Interviewer: What is the target?

Designer: The single-stranded DNA-binding protein of Acinetobacter, or possibly one domain of it.

Interviewer: We start from an antibody Fv, with each chain numbered sequentially.

Target: MANLNRVTVMGVLGRDPETKQFPNGGSITTFSVATSEHWKDKTTGERKQATEWHRITTNNRLAEIASKYLKKGGKVYIEGSLRTRKWKDQSGSDREVTEIKADELQLL

Starting heavy and light chains: VH: QVQLQESGPGLVAPSQSLSITCTVSGFVSIGRGQNWVRQPPGKGLEWLGMITEDGRTNYNSALKSRLSISKDNSKSQVFLKMNSLHTDDTARYYCARKRATNKTYWGQGTTLTVSS VL: DIVLTQSPASLSASVGETVTITCRASGNIPGPIAWYQQKQGKSPQLLVYYVEFLADGVPSRFSGSGSGTQYSLKINSLQPDDFGSYYCQHSYLVAWTFGGGTKLEIK

Folding the sequences together gives this model.
Amino acid sequence: MANLNRVTVMGVLGRDPETKQFPNGGSITTFSVATSEHWKDKTTGERKQATEWHRITTNNRLAEIASKYLKKGGKVYIEGSLRTRKWKDQSGSDREVTEIKADELQLL
Amino acid sequence: QVQLQESGPGLVAPSQSLSITCTVSGFVSIGRGQNWVRQPPGKGLEWLGMITEDGRTNYNSALKSRLSISKDNSKSQVFLKMNSLHTDDTARYYCARKRATNKTYWGQGTTLTVSS
Amino acid sequence: DIVLTQSPASLSASVGETVTITCRASGNIPGPIAWYQQKQGKSPQLLVYYVEFLADGVPSRFSGSGSGTQYSLKINSLQPDDFGSYYCQHSYLVAWTFGGGTKLEIK
């Protein structure tokens, strides 16, 4: 049976991307994208908003594109797959983060 | 290796309907949309529409009243249907799939002639 | 909807010459211009993506540039295999738009 791991998000960058170069010539560019939902509270009539921040990673050529063209406040369209990485922090606590490894990027 | 192959009726009369099948073979790694593009003889490329892996469609606005794109995942097939054919619909019809920003696969295309 | 206008519509050139094909967008596009090459009787092939990056296997004599509404494909030192048609292409989300094409012919 084939597996599927696919994510699409469209939203706004909260900060400029950060790029790291590796000694072997590869690179990674990371950034966060906000998506928001808006609704009206059925009980109070109040307008409500929830924002979700998505961590995006891009590698090599796509990292170069992201670094060159993306800026804080820019609107982007992303396709990719979910990846979880794990590590221990300085206090010894287990940490993990789920990121979107992008394979498609469009500035909007 | 991904391969795309179009098959269709070849010749159809005006006012009739077109149905063209794109068969996808090989490993397809993707959640990417399957696109249809046509090219009249001696003319340029015209995007017709696409279907996503989860079945949502998007069509060229100039043609959307006549177009329907559907798929059968169990057969790895995508279908283009076009109603109310005119002689101007004579073209080579391609299916195409974007694998990544830097890679797009195209079929060889199939020729449709609309003639009485 | 964005319209892409290519110029020239056709162009005659000799082997060894350098040519430039232009693509004008009807409004600003922030970067996902691609260029396709189509040789006579063949399917289109991706040549350049994201304005300036060459697809795998494309010789370095091809280069793309541009921003805003103006984009160009430059072919240095034309080879016999370069003759054919060239299309610029823009993607917006899932929708594709092609330019009208430029036919490059042997002089």

Where is the site?

Designer: It spans the target's helix from R61 to Y69, its last strand from D103 to L107, the terminal L108, and nearby L4, R6, M10 and Y77. Every structure here is modelled, and every binding effect is a prediction. Each design is compared with the parent, the best so far.

Interviewer: How do heavy K98R and light E52T together affect the predicted favourability of binding?

Designer: It goes down. Heavy R98 keeps the salt bridge to target E104, but light T52 gives up glutamate's salt bridge to target K68 and hydrogen bond to Y69. Heavy T101 also loses a hydrogen bond to the target's D103 backbone. The lost charge pair is a plausible cause, though neither substitution is tested alone.

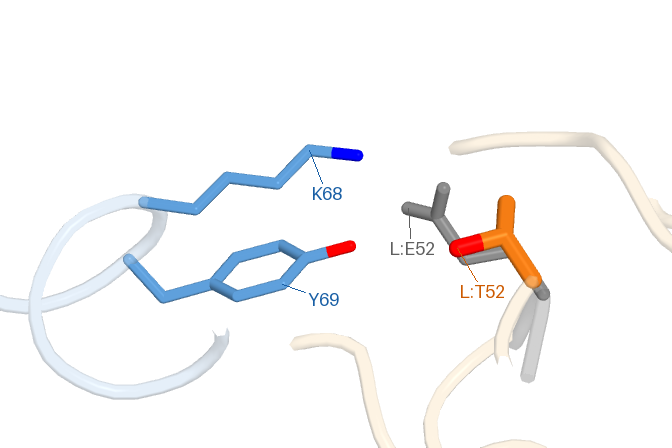
Light E52T beside target K68 and Y69, with the old side chain gray, the new one orange and target residues blue. Each close-up shows one of several predicted models, with close polar atoms joined by dashes; some don't hold up in repeat predictions, and the text doesn't count them.

Interviewer: Where does light Y50Q stand against the parent?

Designer: Behind it, as predicted. This CDR-L2 tyrosine lies against target I65, Y69, L105 and L107 and hydrogen-bonds to the strand's backbone. Glutamine keeps only I65. New contacts from CDR-L1 apparently cannot replace a ring that bridges helix and strand.

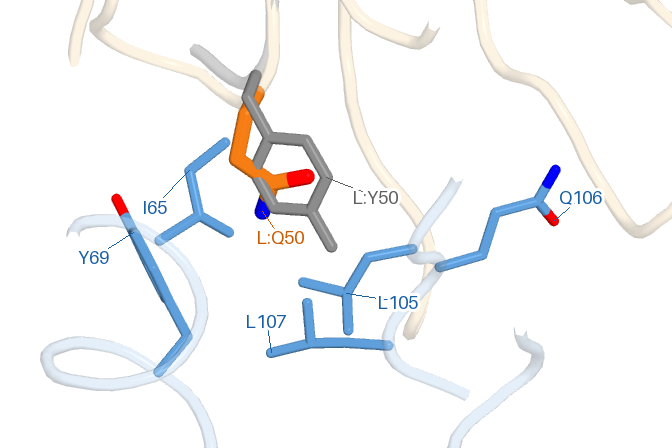
Light Y50Q with target I65, Y69 and L105 to L107.

Interviewer: Is light F53T predicted to bind more tightly?

Designer: No, far less tightly. The phenylalanine rests on target R61 and I65, and with threonine the model finds no reliable binding arrangement. A short, polar side chain probably cannot cover that face of the helix.

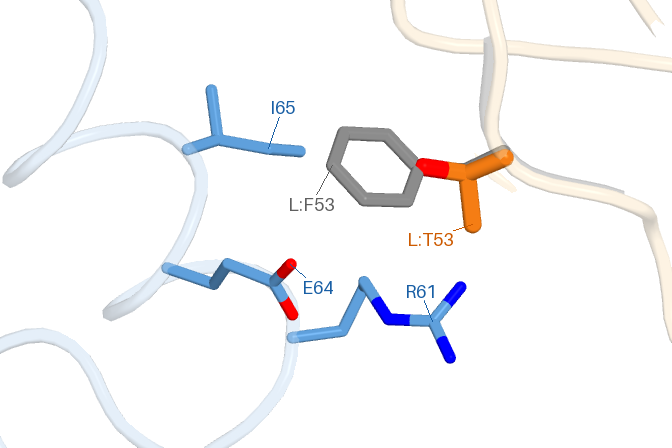
Light F53T, laid onto the parent's pose, with target R61, E64 and I65.

Interviewer: What happens to computed favourability with heavy E53F and light V94F?

Designer: It goes up, and this becomes the parent. In CDR-L3, valine only grazes target Y77, whereas phenylalanine settles against it. In CDR-H2, heavy 53 loses its contact with target L4 and forms no lasting replacement. The new aromatic packing is the likelier explanation, but the credit cannot be separated.

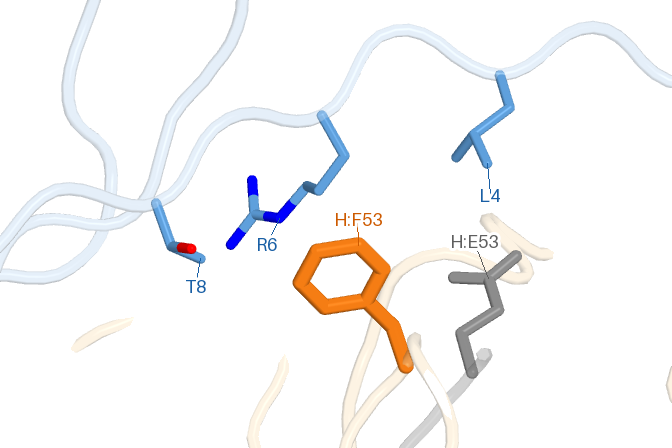
Heavy E53F near target L4, R6 and T8.

Interviewer: Where does heavy F53Y rank?

Designer: Level with the parent in the prediction. Neither ring holds a consistent target contact, so the hydroxyl seems to add little. Light Y50 and E52 gain hydrogen bonds without an evident benefit. The parent stays.

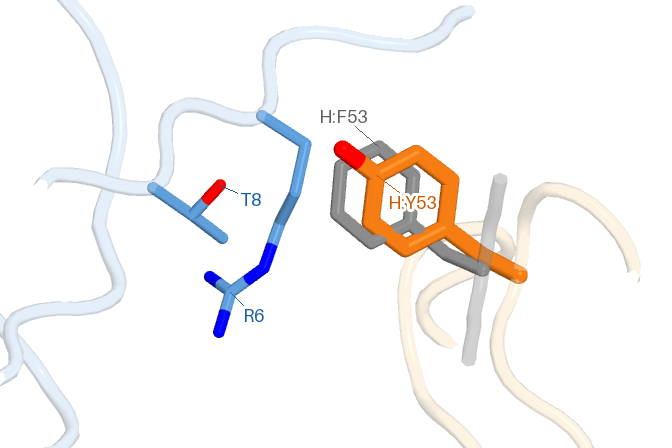
Heavy F53Y near target R6 and T8.

Interviewer: Does light F53M tighten modelled binding?

Designer: No, it is about as tight. Methionine keeps target R61 and I65 but lets go of E64, while light Y49, L54 and D56 gain polar contacts with R61. Given the threonine result, reach and hydrophobicity may matter more than aromaticity here.

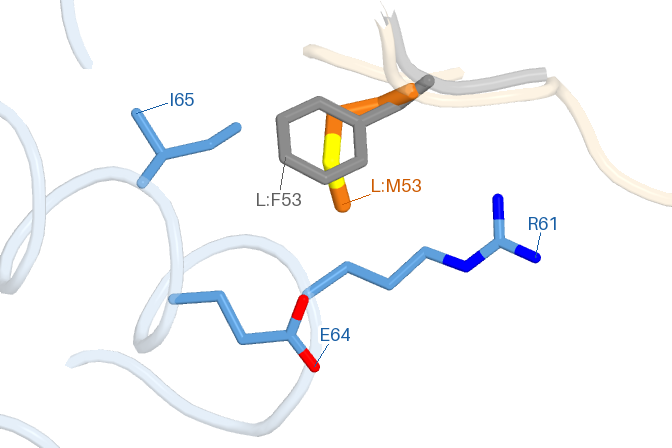
Light F53M with target R61, E64 and I65.

Interviewer: How does heavy I30V affect predicted binding?

Designer: It is essentially unaffected. The CDR-H1 isoleucine touches target L4 and the shorter valine falls away from it, which suggests that contact contributes little.

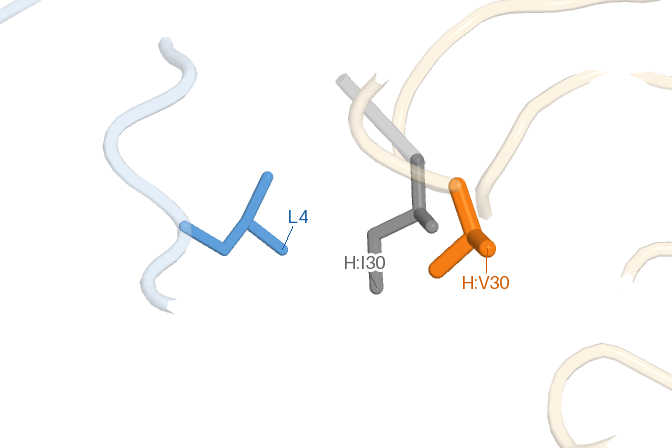
Heavy I30V beside target L4.

Interviewer: Where do heavy F53V and light L93K leave the design?

Designer: Level with the parent, by prediction. Heavy V53 picks up target T8. Light K93 retains target L108, loses Y77, and trades a backbone hydrogen bond with Q106 for one with L107. Neighbouring light S91 and Y92 gain contacts as light P30 and Y50 lose some. Lysine's long carbon chain may partly stand in for leucine.

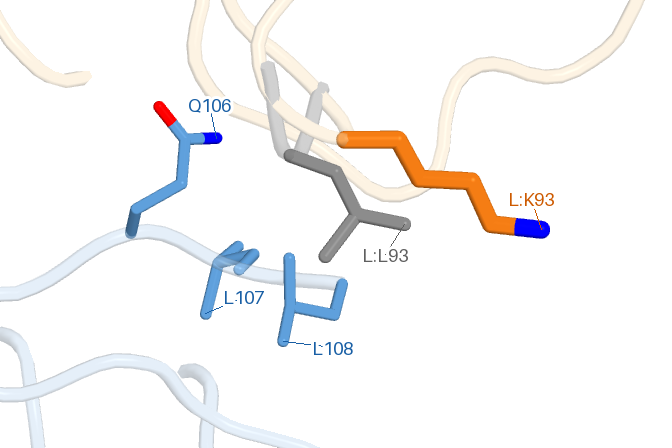
Light L93K with target Q106, L107 and L108, the old binder laid onto the new pose.

Interviewer: Is light Y49Q/L93D expected to bind more tightly?

Designer: No, far less tightly. Framework Y49 lies on target R61 and I65, and glutamine keeps neither. D93 retains L108 but loses Y77 and the hydrogen bond to Q106. The pose shifts, and heavy R32 loses its salt bridge to target D103. Both substitutions put polar groups against largely hydrophobic surface, so either could be responsible.

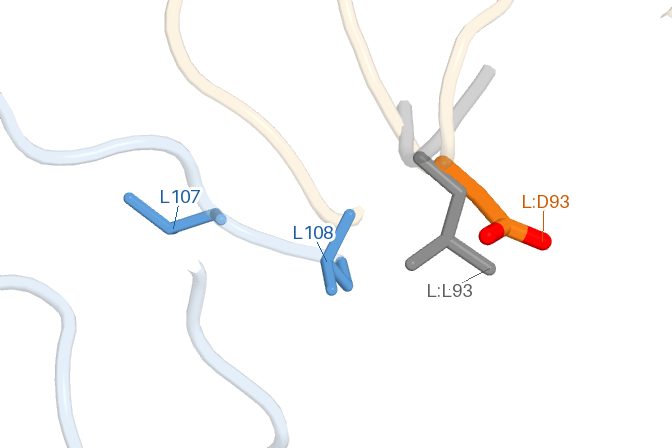
Light L93D with target L107 and L108, the old binder laid onto the new pose.

Interviewer: How does computed favourability respond to heavy N102G and light P30Y?

Designer: It hardly changes. Heavy 102 has no stable contact either way. Light P30 sits against target L107 and L108, while tyrosine only brushes Y69, K71 and L107. Heavy R99 and A100 gain polar contacts with the strand, perhaps offsetting the lost packing.

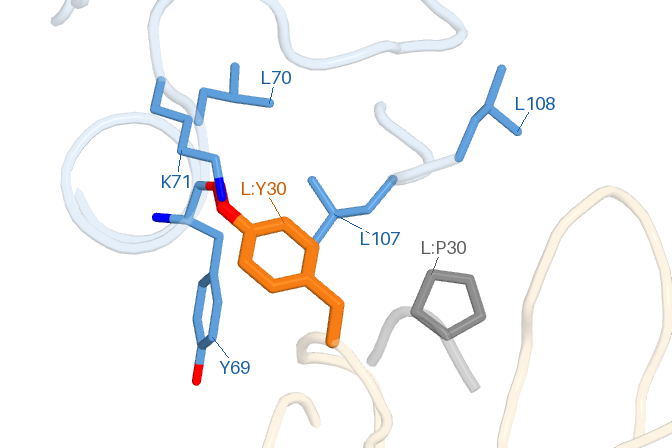
Light P30Y with target Y69 to K71, L107 and L108.

Interviewer: Where does heavy F53D with light Y50D stand?

Designer: Far behind in the prediction, with no credible pose. Heavy F53 has no firm contact to lose, whereas light Y50 fills the space between target I65, Y69, L105 and L107. A small charged group should suit that space poorly, making Y50D the main suspect, though it is not isolated.

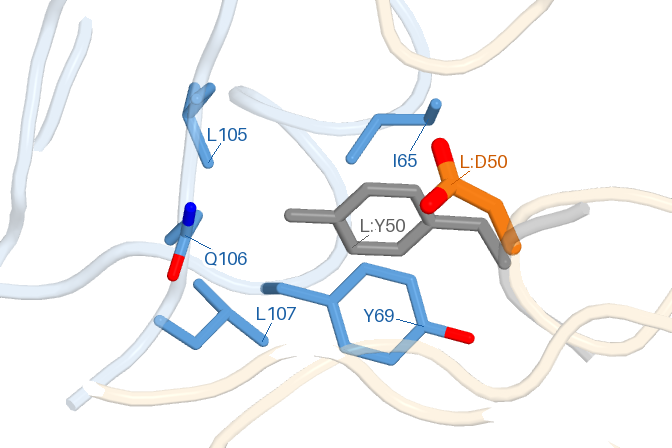
Light Y50D, laid onto the parent's pose, with target I65, Y69 and L105 to L107.

Interviewer: Do heavy F53Y and light P30G give tighter predicted binding?

Designer: No, about as tight. Heavy Y53 just skims target T8. Light G30 loses L108 and only grazes L107, again suggesting that the proline's packing is dispensable.

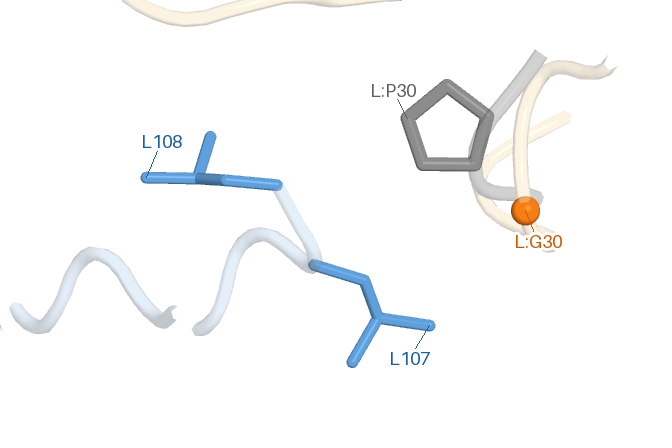
Light P30G with target L107 and L108.

Interviewer: What do heavy T101S and light Y50L do to modelled favourability?

Designer: It drops sharply, and the pose becomes uncertain. In the parent, T101 of CDR-H3 touches target L62 and hydrogen-bonds along D103, E104 and L105. Serine keeps the hydroxyl but lacks the methyl. Leucine at light 50 is hydrophobic, but has neither tyrosine's broad ring nor its hydroxyl for bonding to the L105 backbone. Either loss could matter.

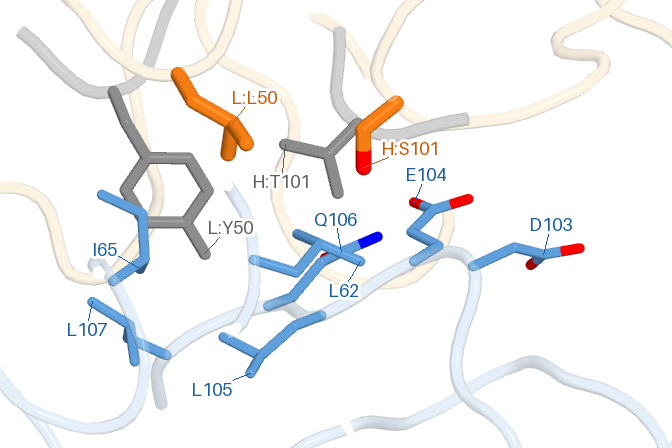
Heavy T101S and light Y50L with target L62, I65 and D103 to L107.

Interviewer: How does heavy G31K with light F53M compare?

Designer: It is predicted to be level with the parent. Heavy 31 only skirts target L4 and R6, as glycine or lysine. Light M53 holds just R61 this time, while light Y49 and L54 again hydrogen-bond to that arginine, possibly compensating.

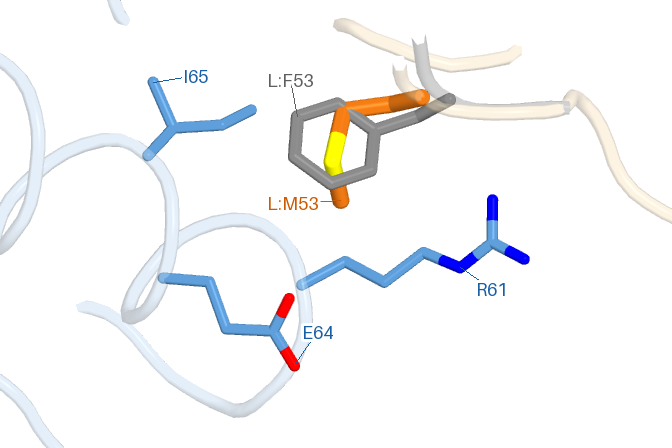
Light F53M with target R61, E64 and I65.

Interviewer: Are heavy R99L and light F53Y predicted to tighten binding?

Designer: Yes, and both carry forward. Light Y53 keeps a ring on target R61 and I65, though it loses E64. Heavy 99 stays marginal, with arginine grazing target D103 and leucine grazing R6 and D103. These contacts don't explain the gain or show which substitution supplies it.

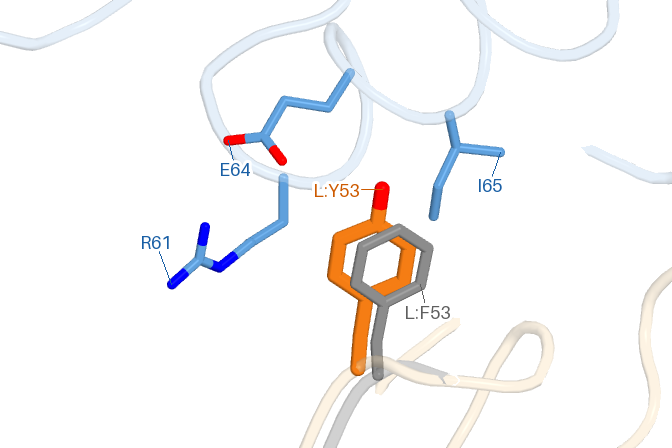
Light F53Y with target R61, E64 and I65.

Interviewer: How is computed favourability affected by light V51A?

Designer: It rises, giving a new parent. Valine has only a glancing contact with target Y69, and alanine has no steady one. Light P32 now packs against Y69, while light Y50 loses its packing with L105. The smaller side chain may let the neighbouring loop settle against the helix.

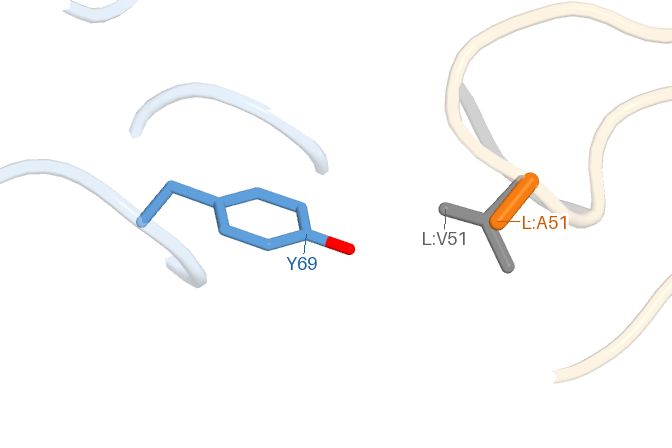
Light V51A beside target Y69.

Interviewer: Where does light Y92A/L93N stand?

Designer: Far behind the parent, as modelled. Y92 and L93 both cover target L108, and L93 also meets Y77 and hydrogen-bonds through its backbone to Q106. Alanine and asparagine merely brush L107 and L108. Several heavy-chain contacts go too, despite new ones with target T8 and M10. Uncovering the target's hydrophobic end is the likely cost.

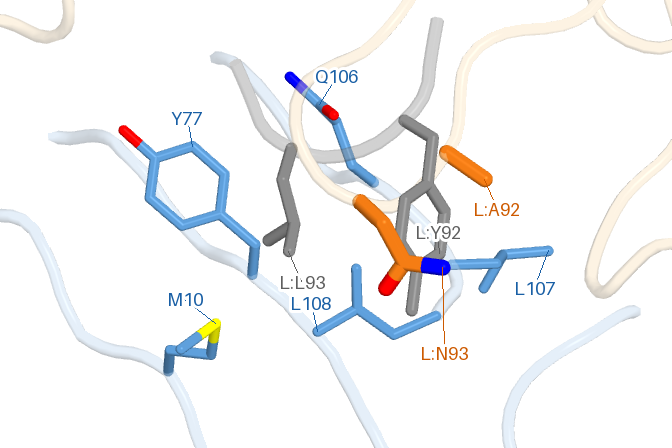
Light Y92A/L93N with target M10, Y77 and Q106 to L108.

Interviewer: Which design is best overall?

Designer: The one carrying heavy E53F/R99L and light V51A/F53Y/V94F. It is predicted to bind far better than the start, with a confidently modelled interface in which heavy F53 now rests on target L4.

Its sequences: VH: QVQLQESGPGLVAPSQSLSITCTVSGFVSIGRGQNWVRQPPGKGLEWLGMITFDGRTNYNSALKSRLSISKDNSKSQVFLKMNSLHTDDTARYYCARKLATNKTYWGQGTTLTVSS VL: DIVLTQSPASLSASVGETVTITCRASGNIPGPIAWYQQKQGKSPQLLVYYAEYLADGVPSRFSGSGSGTQYSLKINSLQPDDFGSYYCQHSYLFAWTFGGGTKLEIK

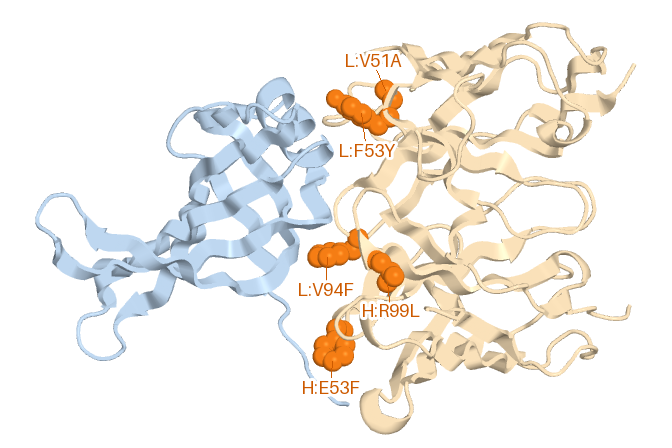
The final complex, with the target pale blue, the binder pale orange and side chains that differ from the start as orange spheres.

Interviewer: What does this target want from a binder?

Designer: The predictions favour broad nonpolar cover, bordered by matching charges. Light 50 wants tyrosine, bridging target helix and strand. Light 53 needs a large ring or methionine over R61 and I65, with light Y49 alongside and a small alanine at light 51. Over target L108 and Y77, the favoured set is light Y92, L93 and F94.

The best design also retains heavy T101 hydrogen-bonding along the strand, and salt bridges from heavy R32 to target D103, heavy K98 to E104 and light E52 to K68, though none is tested alone. Heavy 30, 31, 53 and 102 and light 30 appear more forgiving. Above all, the predictions argue against short or polar replacements for the rings at light 50 and 53 and, less certainly because those substitutions come in pairs, against short polar residues at light 93 or removing the tyrosines at light 49 and 92.